The target is a transcriptional regulator from Cyanobacteriota, possibly a single domain of it: MKEMKMPTSDSYRESLIESLKDAEHAGGFIGAILEEKDPEPALLRNAIRKVIEARIRMNALSESAKEHHEKLDKMLTESGGSEIYCLVELLEALGFKLEITVADPEWSADSESTDFGESELSPEPANL

The starting binder is a nanobody: QVQLVESGGGLVQAGDSLRLSCAASGRTSGVYLMGWFRQAPGKERERVASIITFDGRTDYADSVKGRFTISRDNAKRTLYLQMNTLKPEDTAVYYCAADYAMIRDYWGQGTQVTVSS

Residues are numbered sequentially along each chain, not by an antibody scheme. Every structure and binding outcome here is a prediction, with no measured affinity behind it.

The site is mostly helical. On the target, Ser9, Tyr12 and Arg13 face the binder's framework and its third binding loop, CDR3. The helical stretch from target His25 to Ala32 meets CDR2, while an acidic target loop carrying Glu36, Asp38 and Glu40 meets CDR1 and CDR3. Each variant is made from the best design so far, called the parent, and compared with it.

## Arg57Lys and Asp99Gly

Would Arg57Lys with Asp99Gly be a gain or a loss for binding? A predicted loss. In CDR2, lysine keeps arginine's salt bridge to target Asp22 and its contact with His25. In CDR3, glycine keeps a backbone hydrogen bond to target Tyr12 but gives up the packing there and the salt bridge to Arg13. That makes Asp99Gly the likelier cause, though the two changes are not separated.

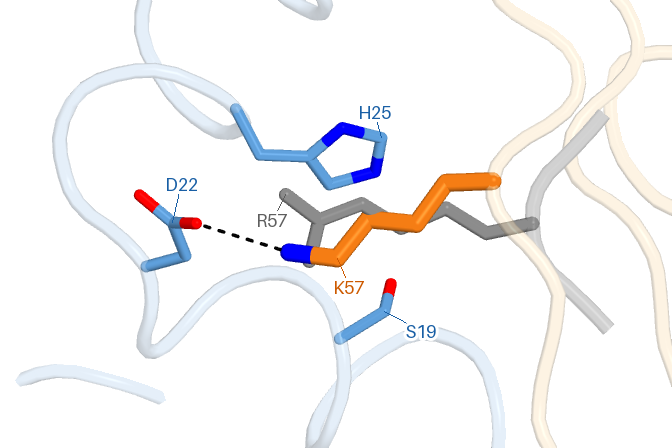
Arg57Lys beside target Ser19, Asp22 and His25, with the old side chain gray, the new one orange and target residues blue. Dashes in these pictures mark polar contacts in a single prediction; the description keeps to bonds found in a majority of the models.

## Tyr32Asn and Tyr100Arg

What happens when the binder carries Tyr32Asn and Tyr100Arg? Predicted binding deteriorates sharply, and no reliable bound structure emerges. The parent's Tyr32, in CDR1, rests against target Ile33 and Leu43 and hydrogen-bonds to Glu36, while its Tyr100 hydrogen-bonds to target Glu40. Arginine could suit that acidic partner, so suspicion falls more on the short, polar asparagine.

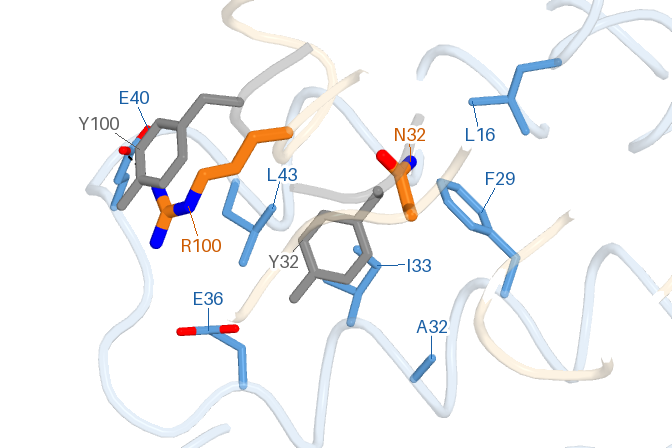
Tyr32Asn and Tyr100Arg near target Ile33, Glu36, Glu40 and Leu43.

## Tyr100Trp

Is the Tyr100Trp variant worse at binding than the parent? Yes, it is predicted to be far worse. The binder's tyrosine both leans on target Glu40 and hydrogen-bonds to it. Tryptophan lacks the hydroxyl, and its broad, rigid rings may fit poorly beside the acidic loop, but the variant's placement is too uncertain to confirm this.

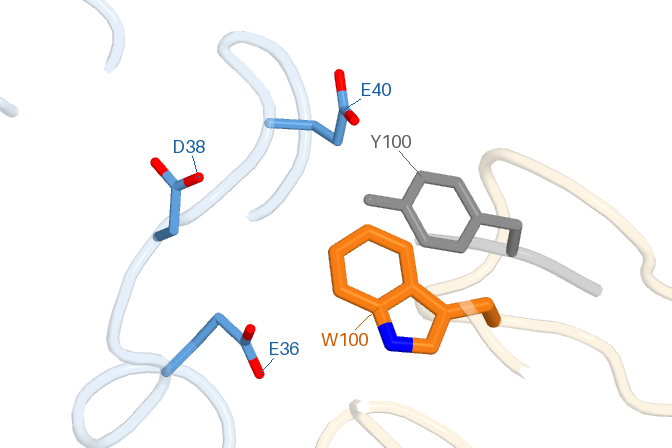
Tyr100Trp beside target Glu36, Asp38 and Glu40.

## Leu33Val and Ala97Ser

Would Leu33Val with Ala97Ser help or hurt binding? The pair is expected to hurt it badly, leaving no dependable model of the complex. The parent's Leu33 in CDR1 and Ala97 in CDR3 both touch target Tyr12. Shortening one and making the other polar may spoil the nonpolar seat for that ring.

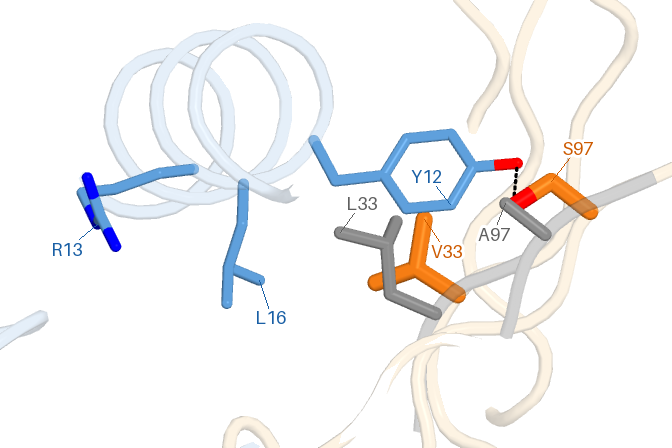
Leu33Val and Ala97Ser around target Tyr12, Arg13 and Leu16.

## Leu33Phe and Arg104His

How does binding respond to Leu33Phe and Arg104His? It is predicted to weaken. Binder Phe33 keeps leucine's contact with target Tyr12, adds a backbone hydrogen bond to it, and reaches Ser15 and Leu16. In CDR3, Arg104 only grazes target Arg13, and histidine makes no lasting contact. The contacts do not explain the decline, and they show that touching more of the target need not help.

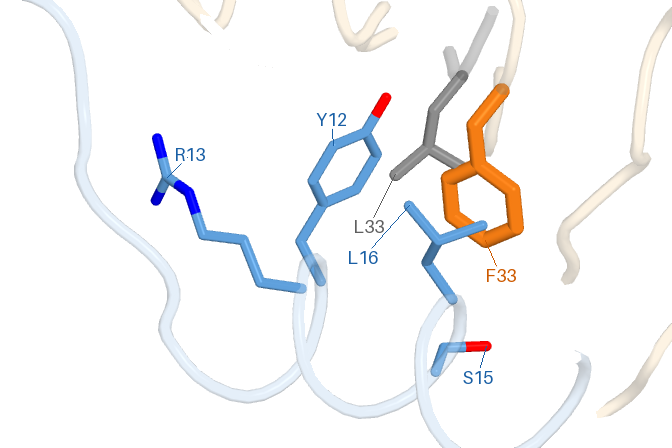
Leu33Phe against target Tyr12, Arg13, Ser15 and Leu16.

## Asp55Ser and Ile103Leu

Does a variant with Asp55Ser and Ile103Leu bind less well than the parent? No, it is predicted to bind better, and it becomes the new parent. In CDR2, serine keeps the hydrogen bond to target His25 while shedding a negative charge. In CDR3, leucine lies against target Glu40 as isoleucine does, and nearby binder Asp99 gains packing with target Arg13. A neutral residue may suit this acidic target better, but either change could be responsible.

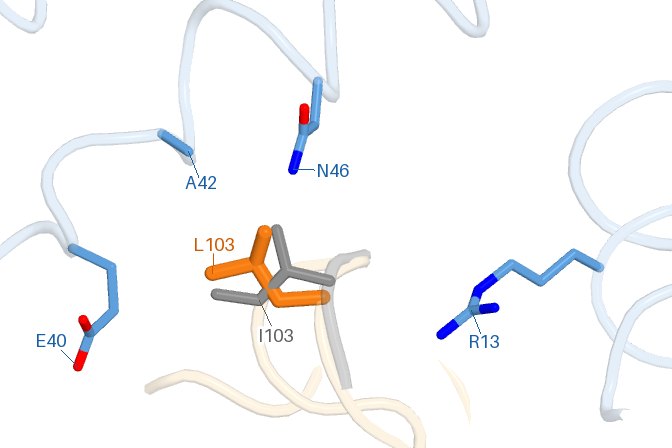
Ile103Leu near target Arg13, Glu40, Ala42 and Asn46.

## Gly30Tyr

Is Gly30Tyr a gain or a loss for binding? A large computed loss. The CDR1 glycine hardly reaches target Glu36, whereas tyrosine spreads over Glu36, Asp38, Pro39 and Glu40 and hydrogen-bonds to the Asp38 backbone. However, binder Arg27 loses its salt bridge to target Glu40. The bulky ring may crowd the acidic loop at the expense of that charge pair.

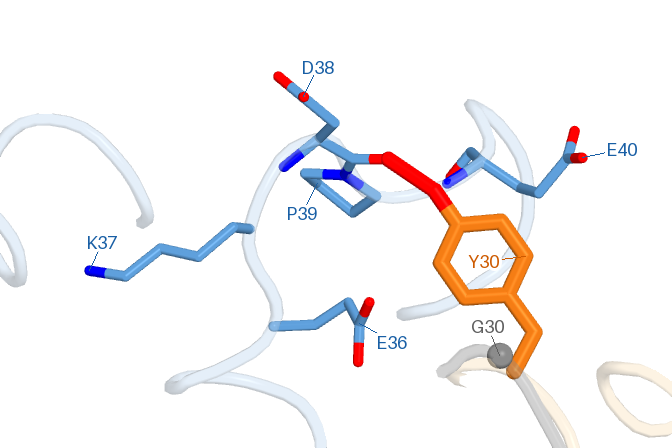
Gly30Tyr along the target loop from Glu36 to Glu40.

## Ser55Asp

What does Ser55Asp do to binding? Predicted binding falls, so serine stays. Aspartate still hydrogen-bonds to target His25 and even packs against it, while binder Leu103 loses touch with target Glu40. This reversal isolates half of the earlier pair: with Leu103 present, serine is preferred, perhaps because it supplies the hydrogen bond without the cost of partly burying a charge.

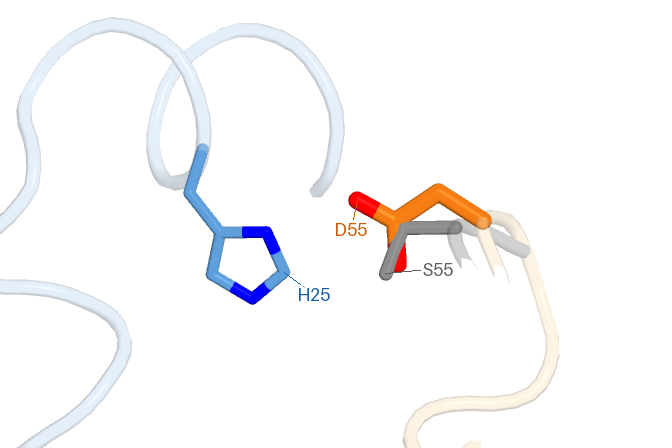
Ser55Asp beside target His25.

## Ser50Thr and Phe54Thr

Is the variant carrying Ser50Thr and Phe54Thr a poorer binder than the parent? Yes, much poorer by prediction, with no trustworthy position on the target. In the parent's CDR2, Ser50 only brushes target Tyr12 and Ser15, but Phe54 covers target His25, Gly28, Phe29 and Ala32. Glycine and alanine leave room on a helix for a flat ring, and threonine probably cannot fill it, although Ser50Thr may also contribute.

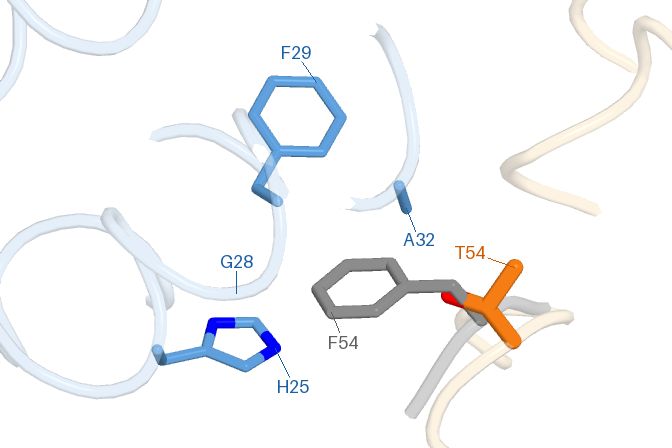
Phe54Thr, laid onto the parent's pose, against target His25, Gly28, Phe29 and Ala32.

## Phe54Asp and Arg57Glu

Would binding gain or lose from Phe54Asp with Arg57Glu? It is predicted to lose heavily, and no convincing complex forms. The parent's contacts suggest two problems. Aspartate puts a charge where the binder's ring covers the helix around target Phe29, and glutamate turns a salt bridge with target Asp22 into a meeting of like charges.

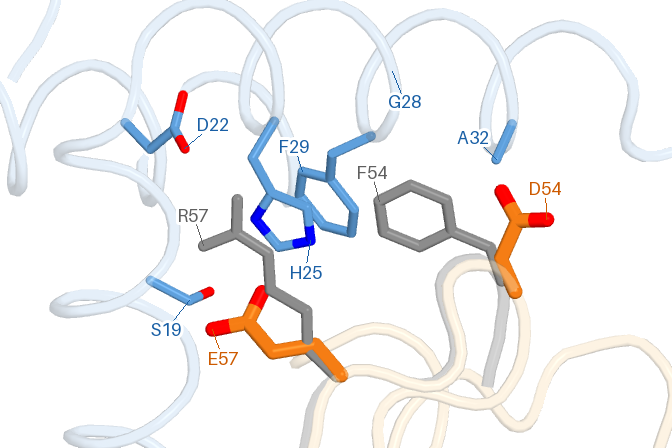
Phe54Asp and Arg57Glu, laid onto the parent's pose, near target Asp22, His25, Phe29 and Ala32.

## Gly35Ser and Arg57Gly

What becomes of binding with Gly35Ser and Arg57Gly? It drops steeply in the prediction, and the binder's placement becomes uncertain. Glycine cannot replace binder Arg57's salt bridge to target Asp22 or its packing against His25. Binder Gly35 lies just within reach of target Tyr12, where an added side chain might intrude. Either effect could matter.

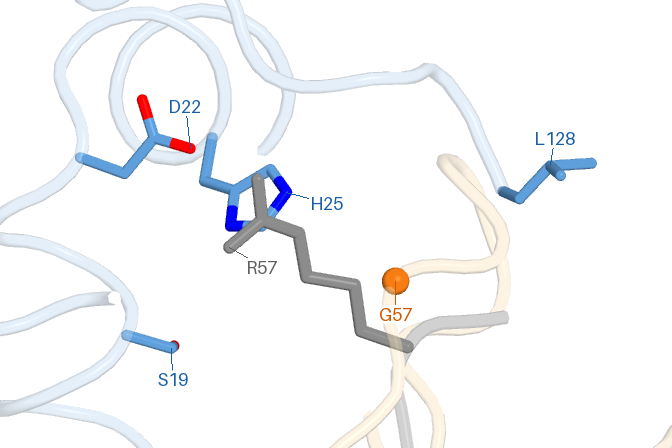
Arg57Gly near target Ser19, Asp22 and His25.

## Asp105Tyr

Does Asp105Tyr leave the binder worse off than the parent? Yes, its expected binding is far weaker. The CDR3 aspartate hydrogen-bonds to target Ser9 and forms a salt bridge with Arg13. Tyrosine contacts target Ser9 and Tyr12 and hydrogen-bonds to the Ser9 backbone, but the salt bridge is gone. Aromatic packing seems a poor substitute for that charge pair.

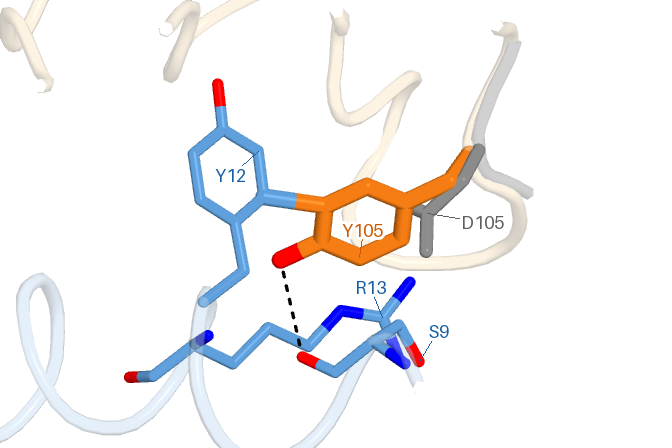
Asp105Tyr beside target Ser9, Tyr12 and Arg13.

## Tyr100Arg and Met102Phe

Would Tyr100Arg with Met102Phe be a gain or a loss? A predicted gain, and both CDR3 changes pass into the parent. Arginine trades tyrosine's hydrogen bond to target Glu40 for a salt bridge. Phenylalanine keeps methionine's contacts with target Leu16, Phe29, Asn46 and Ala47 and extends to Ile33, Leu43 and Lys50, apparently filling the largely nonpolar space between the helices more fully. Neither can take sole credit, but Arg100 is evidently tolerated here.

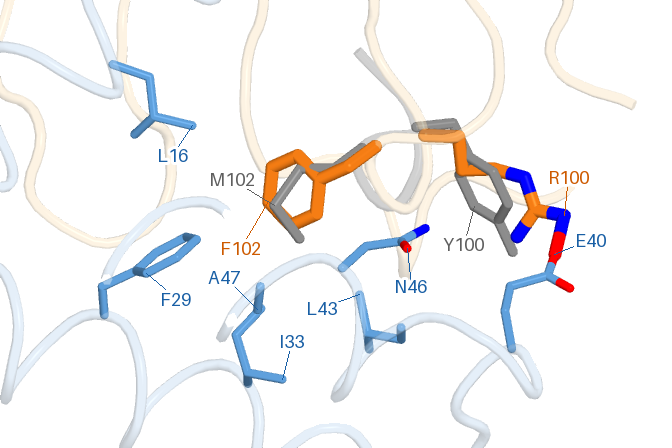
Met102Phe and Tyr100Arg among target Leu16, Phe29, Ile33, Glu40 and Leu43.

## Asp99Arg and Asp105Glu

What happens to binding with Asp99Arg and Asp105Glu? It is expected to deteriorate greatly, and the complex cannot be modelled reliably. Both of the parent's aspartates form salt bridges with target Arg13. Arginine would set one positive charge against another, while the longer glutamate might disturb the hydrogen bonds that binder Asp105 makes to target Ser9 and Tyr12.

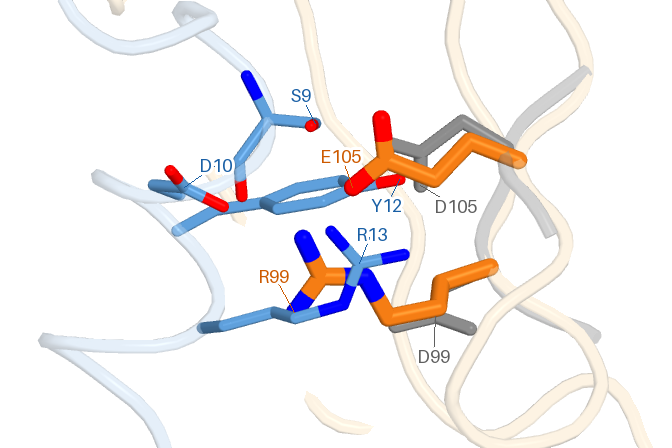
Asp105Glu and Asp99Arg, laid onto the parent's pose, near target Ser9, Tyr12 and Arg13.

## Ser50Gly and Asp59Thr

Is binding worse than the parent's with Ser50Gly and Asp59Thr? Yes, the prediction is worse. In this parent, Ser50 rests on target Tyr12, and glycine gives up that contact. Binder Ala97 also parts from the same ring. Binder Asp59 hydrogen-bonds to target Ser15, which threonine scarcely reaches. Together these CDR2 changes appear to loosen the hold on that helix.

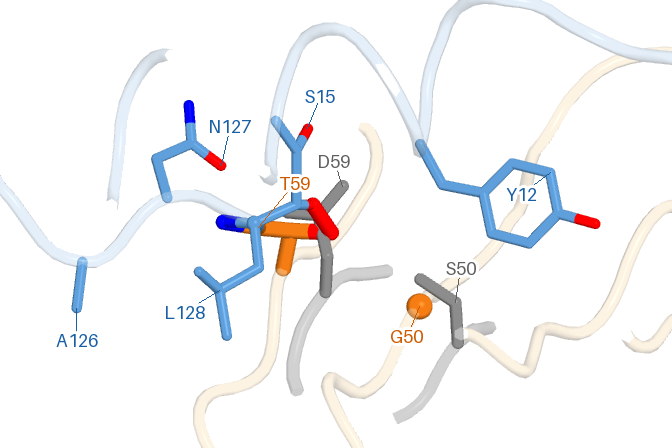
Asp59Thr and Ser50Gly beside target Tyr12 and Ser15.

## Tyr32Asp

Would Tyr32Asp strengthen or weaken binding? It weakens predicted binding severely, leaving no well-defined complex. The binder's tyrosine lies against target Ala32, Ile33 and Leu43 and hydrogen-bonds to Glu36. Aspartate removes the ring and probably repels that glutamate. This single change also supports the suspicion that Tyr32Asn harms the earlier variant.

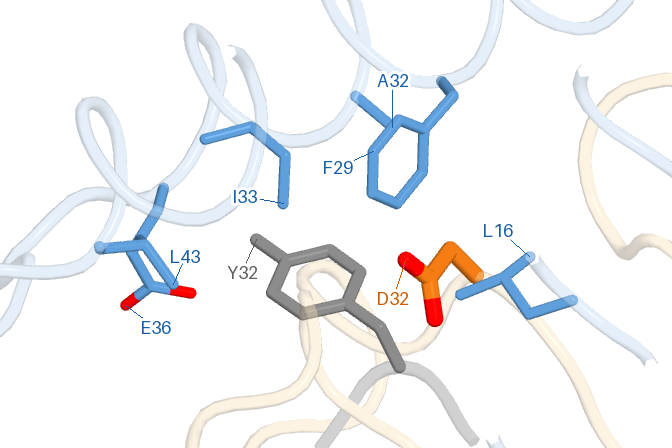
Tyr32Asp near target Ala32, Ile33, Glu36 and Leu43.

## Phe54Ser and Ala97Asn

How does binding fare with Phe54Ser and Ala97Asn? Computed binding is much weaker, with no credible bound arrangement. Serine cannot cover the target helix from His25 to Ala32 as phenylalanine does, and asparagine brings polar bulk to alanine's place against target Tyr12. Each replacement of binder Phe54 accompanies a large decline, though always alongside a second change.

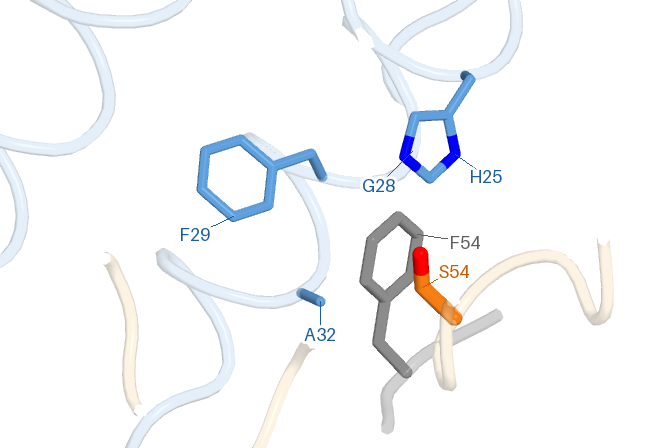
Phe54Ser against target His25, Gly28, Phe29 and Ala32.

## Gly30Asn

Is the Gly30Asn variant worse at binding than the parent? No, it is predicted to be better, and the change is kept. Where glycine merely skims target Glu36, asparagine makes a backbone hydrogen bond to it, packs against Glu36, Pro39 and Glu40, and hydrogen-bonds to the backbone of Asp38 and Glu40. Binder Arg27 gives up a hydrogen bond to the target Asp38 backbone but keeps both its salt bridges. Unlike tyrosine, the compact amide seems to fit the loop without displacing a charge pair.

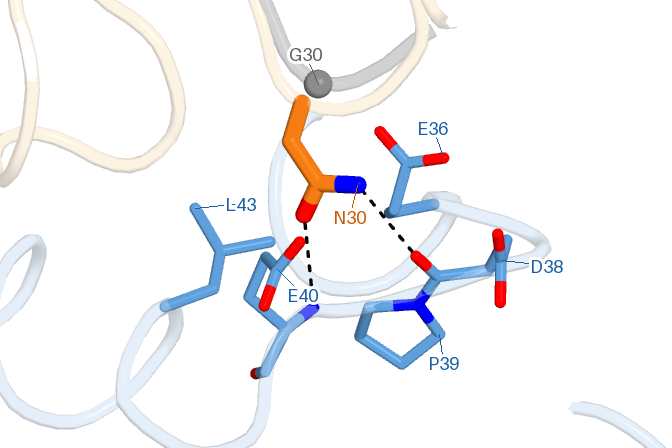
Gly30Asn beside target Glu36, Asp38, Pro39 and Glu40.

## The final design and what the target favors

The best design carries Gly30Asn, Asp55Ser, Tyr100Arg, Met102Phe and Ile103Leu, and is predicted to bind far better than the starting nanobody. Its sequence is: QVQLVESGGGLVQAGDSLRLSCAASGRTSNVYLMGWFRQAPGKERERVASIITFSGRTDYADSVKGRFTISRDNAKRTLYLQMNTLKPEDTAVYYCAADRAFLRDYWGQGTQVTVSS

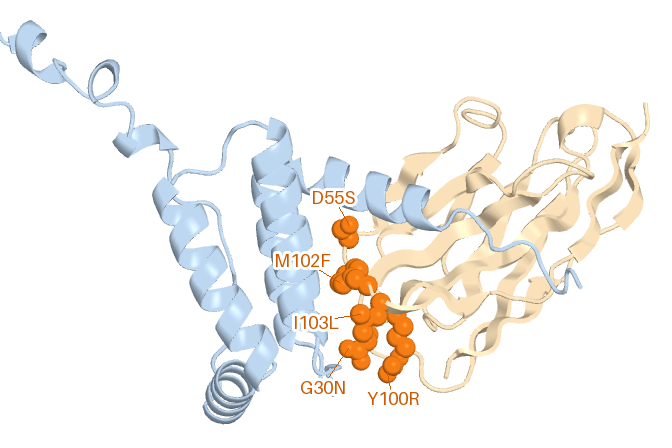
The final complex, with the target pale blue, the binder pale orange and the side chains that differ from the start as orange spheres.

The predictions favor aromatic rings on the target's nonpolar helical surfaces: binder Tyr32 against target Ile33 and Leu43, binder Phe54 over target Gly28 and Phe29, and binder Phe102 between the helices. The evidence is most direct for Tyr32, the only one changed alone. Around target Tyr12, they favor keeping the binder's Leu33, Ser50 and Ala97.

They also favor matched charges. Binder Asp99 and Asp105 pair with target Arg13, binder Arg57 with target Asp22, and binder Arg27 and Arg100 with the acidic loop. Small, neutral hydrogen-bonding side chains do best at binder positions 30 and 55, with asparagine on the loop's backbone and serine beside target His25.

The modelled results argue against tyrosine at binder position 30 or 105, tryptophan at 100, small polar residues in place of the rings at 32 and 54, and removing or reversing the paired charges. Added contacts appear most useful when the existing salt bridges survive.